The target is an LSM domain-containing protein from Enterococcus.

Target sequence: MDLRKYIGKLVKIIDNDQKEWIGKAVSVDLAINYDDVVYDSLDLKIAGRDGIVAFPEDEIKFIQILK

Starting minibinder sequence: MTPLERFRELGDEAARQLKREGQRIVEIKVMEMPAPPGIIALRIQFIFHPDVDLPRSIAASGGSMDRLKAAARQYPNVEISFFFIRASN

Predicted starting complex, target first:
């Protein structure tokens, strides 16, 4: 999956626990830049919350661009 | 003590406090990020147990985030950002 195409977009993610997340994809963490990391991660900024939630690619069951 | 070393110490304290409160947190990692000259940018990463309810764990971390923000204000050249992730299985 090419996670970079979501940067700048409002997305919906369904995670492995079937939870729904809606937020702006702001960056990608590349696994090659970290020890012990297998998957790239998509970073989401969720409205009204401080901080960024990172979703490793293997935890993204479904992703859809909303805007 | 460098700001990185200080914030690693504060992160470890925050992780211990969250564990005492019953949160299933693995660790809080602090990493230096690329930044313009004269700025120290720190990524403060809350790493939770793989099976947590992540929204609840993030909400429960609010006090720790507030304390880390307050500490950052004591350093005119430090900028912090918070990241939340579940540990790998």
């Amino acid at each position: 999956m090419d996670l970079r195409k979501y940067i700048g977009k409002l997305v919906k993610i369904i995670d492995n626990d079937q939870k729904e997340w809606i937020g702006k994809a702001v960056s990608v963490d590349l696994a090659i830049n970290y020890d012990d990391v297998v998957y790239d991660s998509l970073d989401l900024k969720i409205a009204g919350r401080d901080g960024i939630v990172a979703f490793p690619e293997d935890e993204i069951k479904f992703i859809q661009i909303l805007k | 003590m460098t700001p990185l070393e200080r914030f690693r110490e504060l992160g470890d304290e925050a992780a211990r406090q969250l564990k005492r409160e019953g949160q299933r947190i693995v660790e809080i990692k602090v990493m230096e990020m690329p930044a313009p000259p004269g700025i120290i940018a720190l990524r403060i990463q809350f790493i939770f147990h793989p099976d947590v309810d992540l929204p609840r764990s993030i909400a429960a971390s609010g006090g720790s985030m507030d304390r880390l923000k307050a500490a950052a204000r004591q350093y005119p050249n430090v900028e912090i950002s918070f990241f939340f992730i579940r540990a790998s299985n």

All structures and binding outcomes described here are predicted by computation; none has been measured.

With the starting design as our baseline, what's the predicted binding outcome of the binder changes I58→V and K69→R? Prediction: A large reduction. In the binder's second helix, I58 grazes target V53 and K69 forms a salt bridge with target D50. Both changes are conservative, but the variant cannot be placed reliably on the target, leaving the loss unexplained.

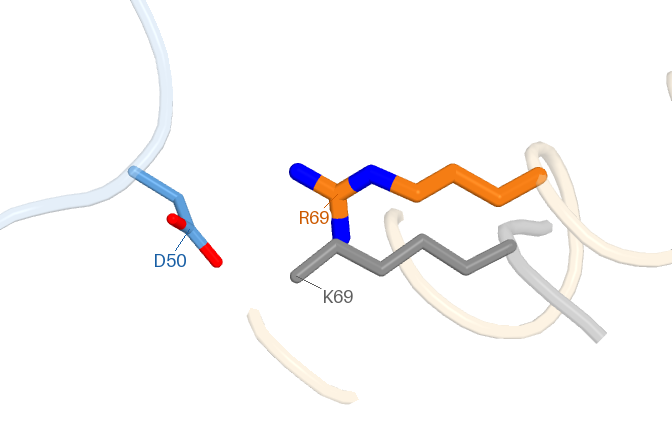
K69→R beside target D50, with the old side chain gray, the new one orange and target residues blue. Only one of the repeated predictions is pictured each time, with dashes for its possible hydrogen bonds; the text goes by what most predictions agree on, which may be fewer bonds.

Does R43→V with F83→W raise, lower or preserve predicted binding? Prediction: Lowers it sharply. Binder R43 pairs with target D29, while binder F83 rests against target D43 and I52. Valine removes a charge and tryptophan adds bulk. Either could hurt, but there is no dependable model of this complex to inspect.

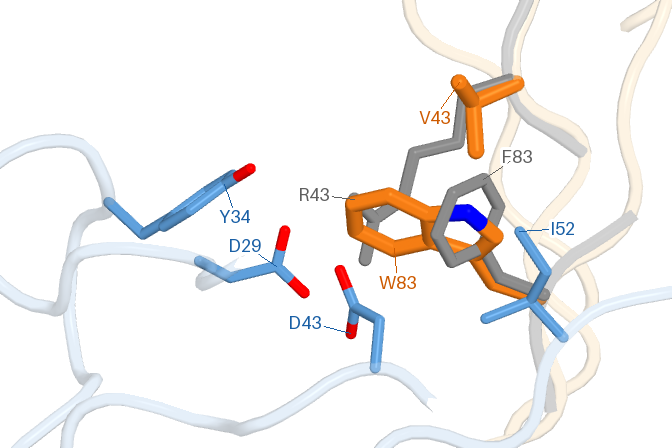
F83→W and R43→V overlaid on the baseline pose, with target D29, Y34, D43 and I52.

In the model, do M31→V and F84→H tighten or loosen the complex? Prediction: They loosen it greatly. Binder M31 only brushes target Y34. F84, in the binder's third strand, touches target G51 and makes backbone hydrogen bonds with target I52 and A54. A more polar ring might unsettle that strand pairing, though the variant's placement is uncertain.

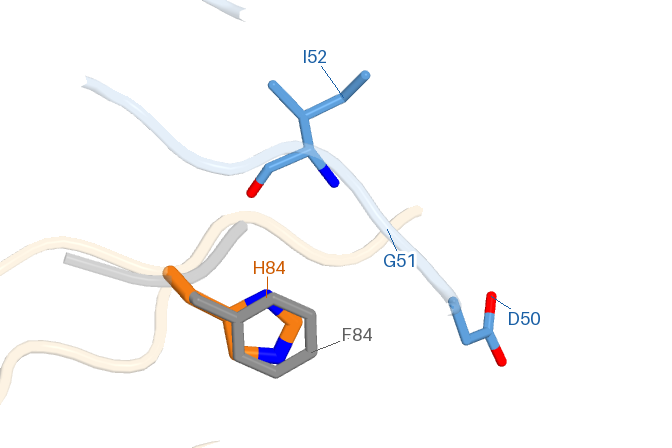
F84→H near target D50, G51 and I52.

Is the variant with F82→L and F84→D expected to hold the target more tightly? Prediction: Seemingly not; its grip loosens markedly. Both phenylalanines bond through their backbones to target I52. Aspartate is a poor strand former and may disturb this pairing, but again no trustworthy arrangement emerges.

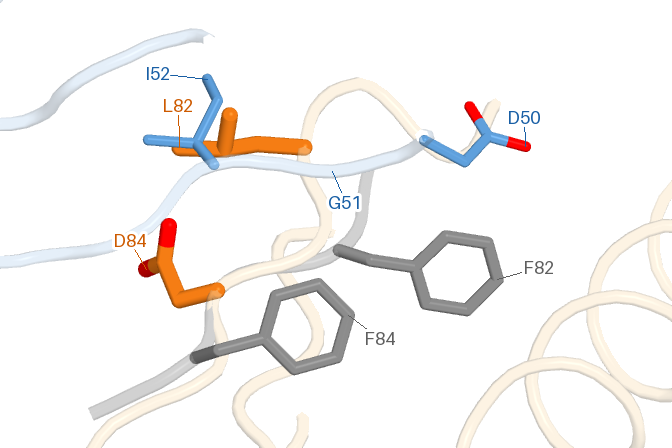
F84→D and F82→L overlaid on the baseline pose, with target D50, G51 and I52.

How would you describe the impact of F83→Q on modelled binding? Prediction: Negligible, most likely. Where the ring lay against target D43 and I52, glutamine hydrogen-bonds to target D29 and D43 and touches I52 and A54. The polar bonds may simply offset the lost aromatic packing. The baseline stays.

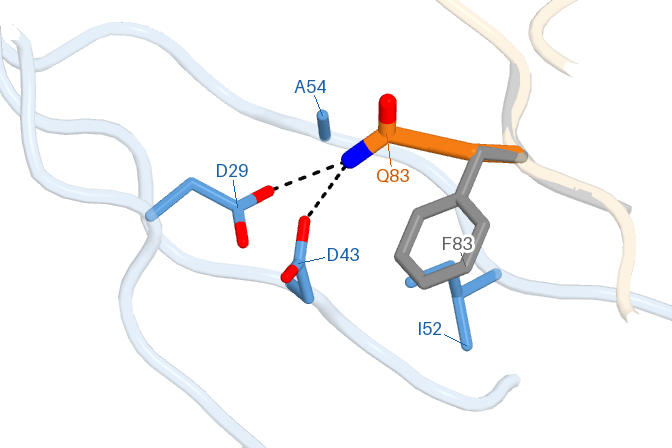
F83→Q among target D29, D43, I52 and A54.

Is the P55→E variant better, worse or the same as the baseline for predicted binding? Prediction: Far better. Proline, in the binder's second helix, leans on target W21. Glutamate keeps that contact and adds packing and a salt bridge with target R49, a charge match that plausibly explains the gain. Binder M65 and S88 also pick up contacts with target D50 and Y39, respectively. This becomes the baseline.

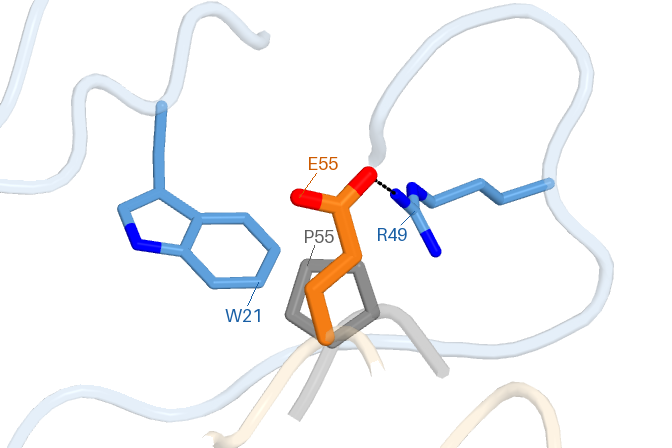
P55→E beside target W21 and R49.

What's the computed binding outcome of R43→Y with S88→L? Prediction: A large reduction. Tyrosine gives up the salt bridge to target D29 and finds no lasting partner. Leucine, in the binder's tail, touches target V38 as well as Y39, and binder K29 pairs with target D36. These additions apparently cannot cover the losses, which include binder M65's contact with target D50.

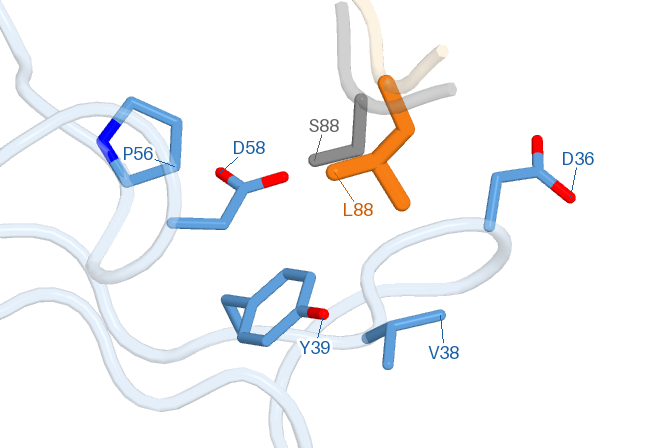
S88→L with target D36, V38, Y39, P56 and D58.

Does K19→R with F83→Q raise, lower or preserve modelled binding? Prediction: Preserves it. Binder position 19, in the first helix, makes no consistent target contact with either side chain. Glutamine again hydrogen-bonds to target D29 and D43, while binder F84 slips off target G51. The exchange looks even, and the baseline stands.

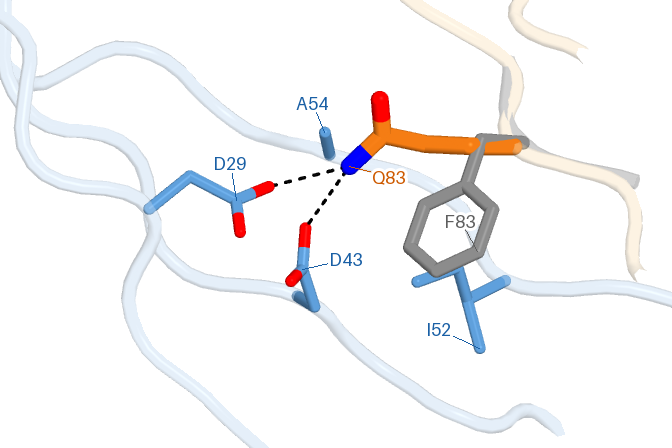
F83→Q with target D29, D43, I52 and A54.

In the model, do E13→R and D53→N tighten or loosen the complex? Prediction: Neither; it holds about as before. Binder position 13 stays out of steady contact. Asparagine, in a binder loop, loses the salt bridge to target K19 and merely skims target D17. Binder E55 now pairs with that lysine, which may compensate. Neither change is kept.

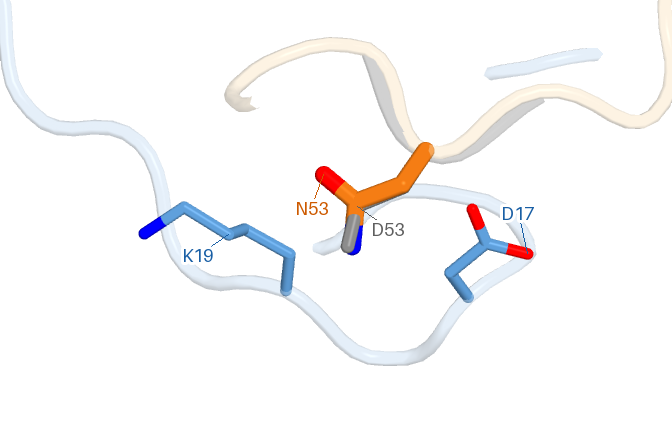
D53→N near target D17 and K19.

Is the variant with A59→D and F83→Q expected to hold on more tightly? Prediction: Seemingly yes. Alanine has no regular partner, whereas aspartate reaches from the second helix to form a salt bridge with target R49. Glutamine makes its familiar hydrogen bonds, and binder R43 gains a bridge to target D43. Glutamine's earlier neutrality points toward the aspartate, but A59→D is not tested alone. Both changes enter the baseline.

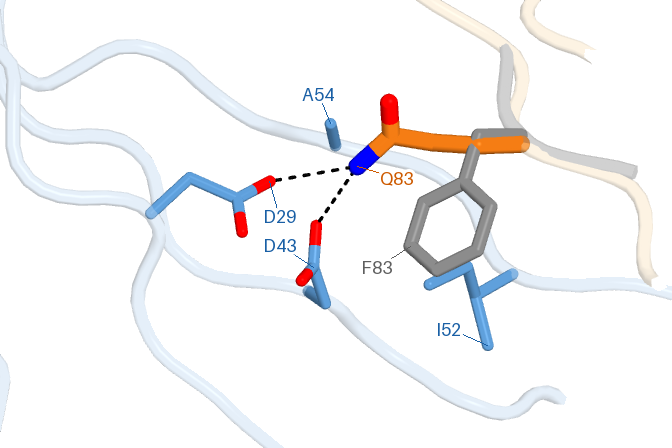
F83→Q beside target D29, D43, I52 and A54.

How would you describe the impact of L54→W on predicted binding? Prediction: Negative, most likely. Leucine sits against target W21, and tryptophan extends to target V53, F55 and E59 too. Meanwhile, binder I58 and R86 lose their packing against target V53 and E59, respectively. The big ring seems to gain its contacts at its neighbours' expense.

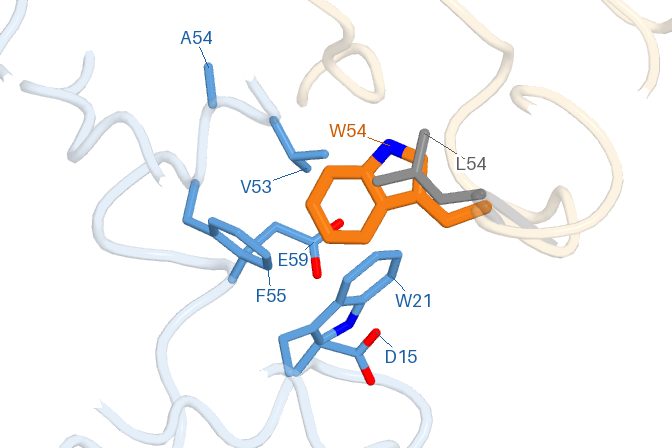
L54→W among target D15, W21, V53, A54, F55 and E59.

Is the variant with Q45→V and Q83→L better, worse or the same for predicted binding? Prediction: Better. In the binder's second strand, valine meets target Y34, where glutamine had no stable contact. Leucine surrenders the hydrogen bonds to target D29 and D43 but stays against I52 and A54. Binder K29 and M31 also engage target N33. Nonpolar side chains may suit these hydrophobic patches while costing less to remove from water. The pair joins the baseline.

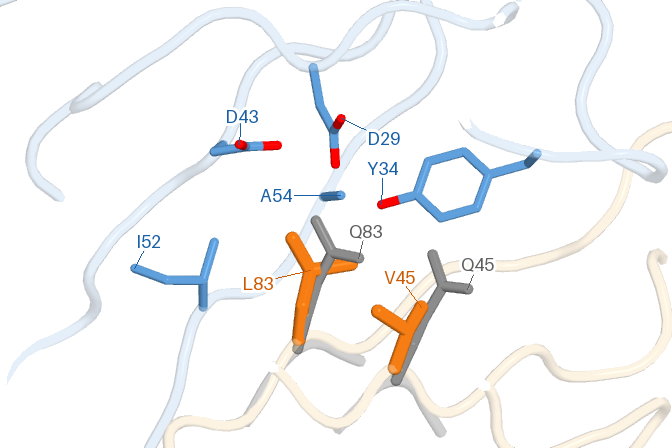
Q83→L and Q45→V with target D29, Y34, D43, I52 and A54.

What's the predicted binding outcome of S88→D? Prediction: A large reduction. In this baseline, serine nestles against target V37 and V38 and hydrogen-bonds to the backbones of target D36 and V38. Aspartate loses the V38 bond and the V37 contact, and sits close to target D58. Charge repulsion probably compounds the poorer fit.

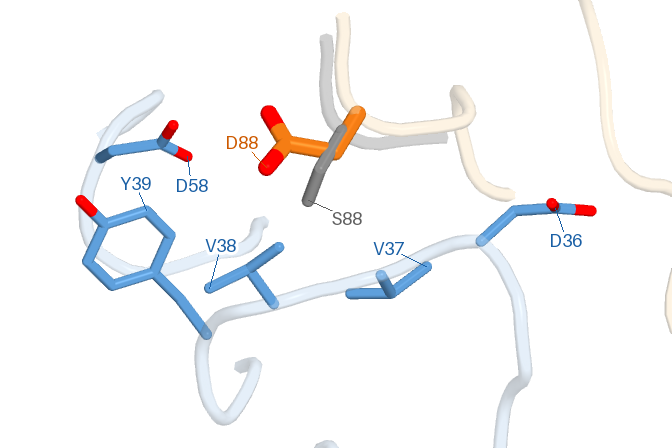
S88→D with target D36, V37, V38, Y39 and D58.

Does K29→Q with I85→R raise, lower or preserve computed binding? Prediction: Lowers it. Binder I85 covers target V37, A54 and P56, and arginine trades that packing for a salt bridge with target D36. Glutamine drops lysine's hydrogen bond to the backbone of target N33. The new charge pair appears too little to repay both losses.

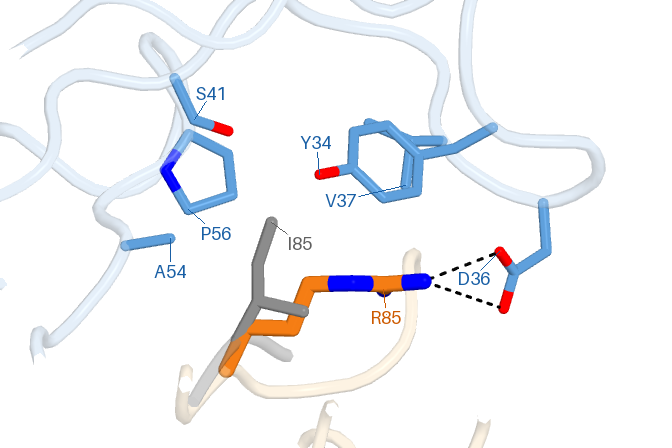
I85→R among target Y34, D36, V37, S41, A54 and P56.

In the model, do L54→Q and F84→I tighten or loosen the complex? Prediction: They loosen it greatly. The direct contacts don't explain this: isoleucine keeps the backbone pairing, and glutamine still touches target W21 while adding a bond to the backbone of target A54. The cost may lie elsewhere, since binder R86 loses its bridge to target D15 and binder D66 approaches the like-charged target D50.

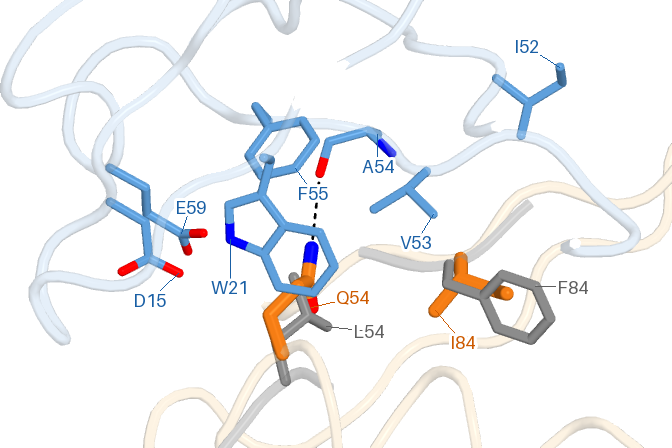
F84→I and L54→Q with target D15, W21, I52, V53, A54, F55 and E59.

Is the variant with F82→L and I85→W expected to hold the target more tightly? Prediction: Seemingly not; its grip is much looser. Leucine retains the backbone bond to target I52. Tryptophan keeps target A54 and reaches Y34 but abandons V37 and P56, while binder K29 and M31 let go of target N33. The ring may be too large, although either change could be responsible.

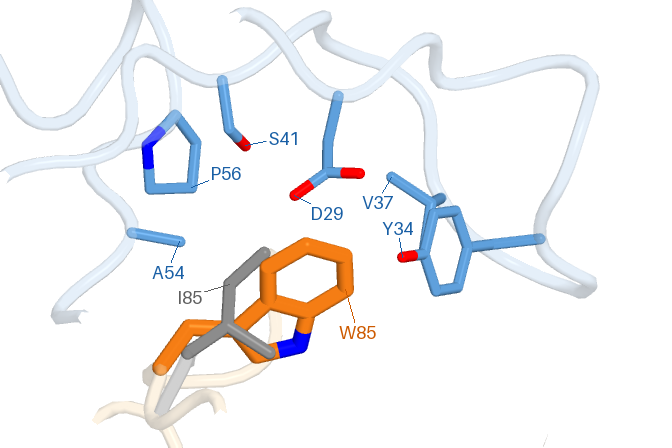
I85→W among target D29, Y34, V37, S41, A54 and P56.

How would you describe the impact of V52→Y with S88→R on modelled binding? Prediction: Strongly negative, most likely. Binder position 52 hardly reaches target D17 either way. Arginine forms a salt bridge with target D58 but forfeits the hydrogen bonds to the backbones of target D36 and V38. With both charges faring poorly here, serine's small size and hydrogen bonding may be what counts.

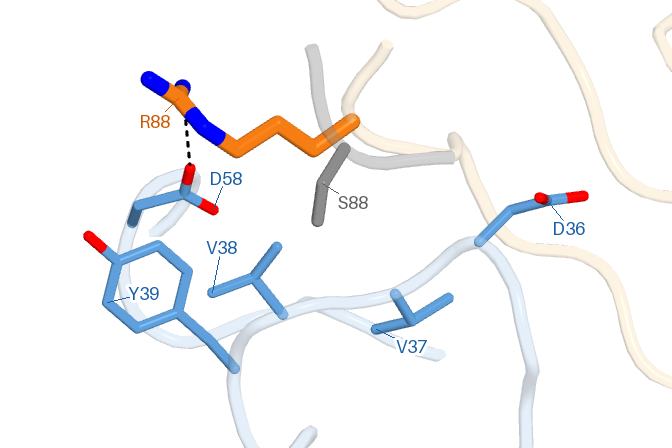
S88→R with target D36, V37, V38, Y39 and D58.

Is the variant with E27→K and A87→K better, worse or the same for predicted binding? Prediction: The same. Binder K27 replaces a like-charge encounter with target D36 by salt bridges to target D35 and D36. Binder K87 touches target D36 as alanine did. The bridges bring no evident net benefit, perhaps because water screens them, so the baseline is unchanged.

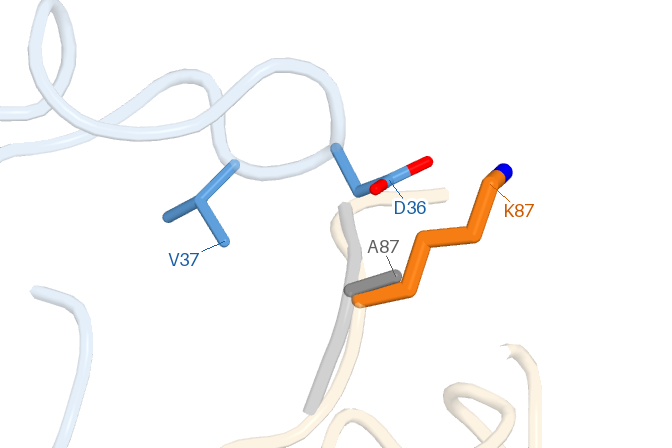
A87→K beside target D36 and V37.

In the model, do M65→F and L83→F tighten or loosen the complex? Prediction: They loosen it. Binder position 65 touches target D50 either way. Binder F83 keeps target I52 but exchanges A54 for the charged D43, and binder R56 comes near the like-charged target K19. Leucine may fit the nonpolar patch better, though this variant cannot separate the two changes.

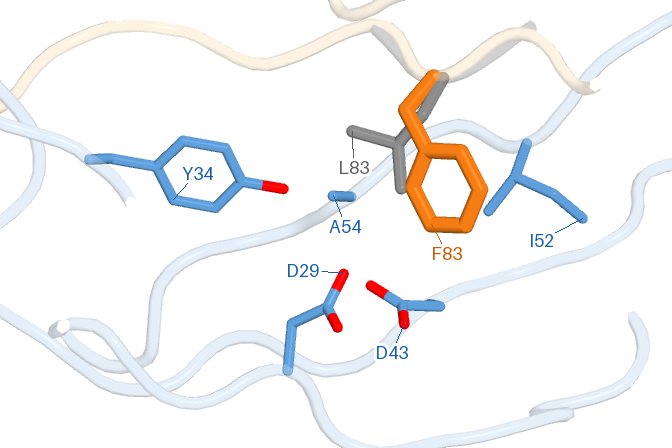
L83→F with target D29, Y34, D43, I52 and A54.

The best design overall carries Q45→V, P55→E, A59→D and F83→L. It is predicted to bind far better than the start, and its interface is modelled with confidence.

Final sequence: MTPLERFRELGDEAARQLKREGQRIVEIKVMEMPAPPGIIALRIVFIFHPDVDLERSIDASGGSMDRLKAAARQYPNVEISFLFIRASN

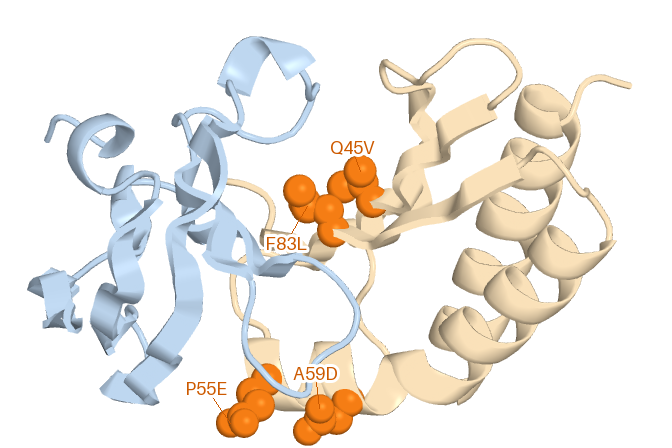
The final complex, with the target pale blue, the binder pale orange and side chains that differ from the start as orange spheres.

So what does this target want from a binder? The predictions favor a strand that pairs with the backbone of target I52 and A54 through binder F82 and F84. Around it they favor medium-sized nonpolar side chains: binder L83 against target I52 and A54, binder I85 against target V37, A54 and P56, and binder V45 against target Y34.

On the second helix, they favor L54 against target W21, with acidic residues at binder positions 55 and 59 facing target R49. They also favor keeping the basic residues that meet the target's acids: binder R43 with target D29, binder K69 with target D50, and binder R86 with target D15, D17 and E59. In the tail, a small hydrogen-bonding serine suits binder position 88.

The clearest things to avoid in the binder are tryptophan at 54 and aspartate at 88, each tested alone. Paired changes also argue against replacing F82, F84 or R43, or putting large side chains at 85 or 88. In these models, an added salt bridge tends to disappoint when it displaces close packing or bonds to the target's backbone.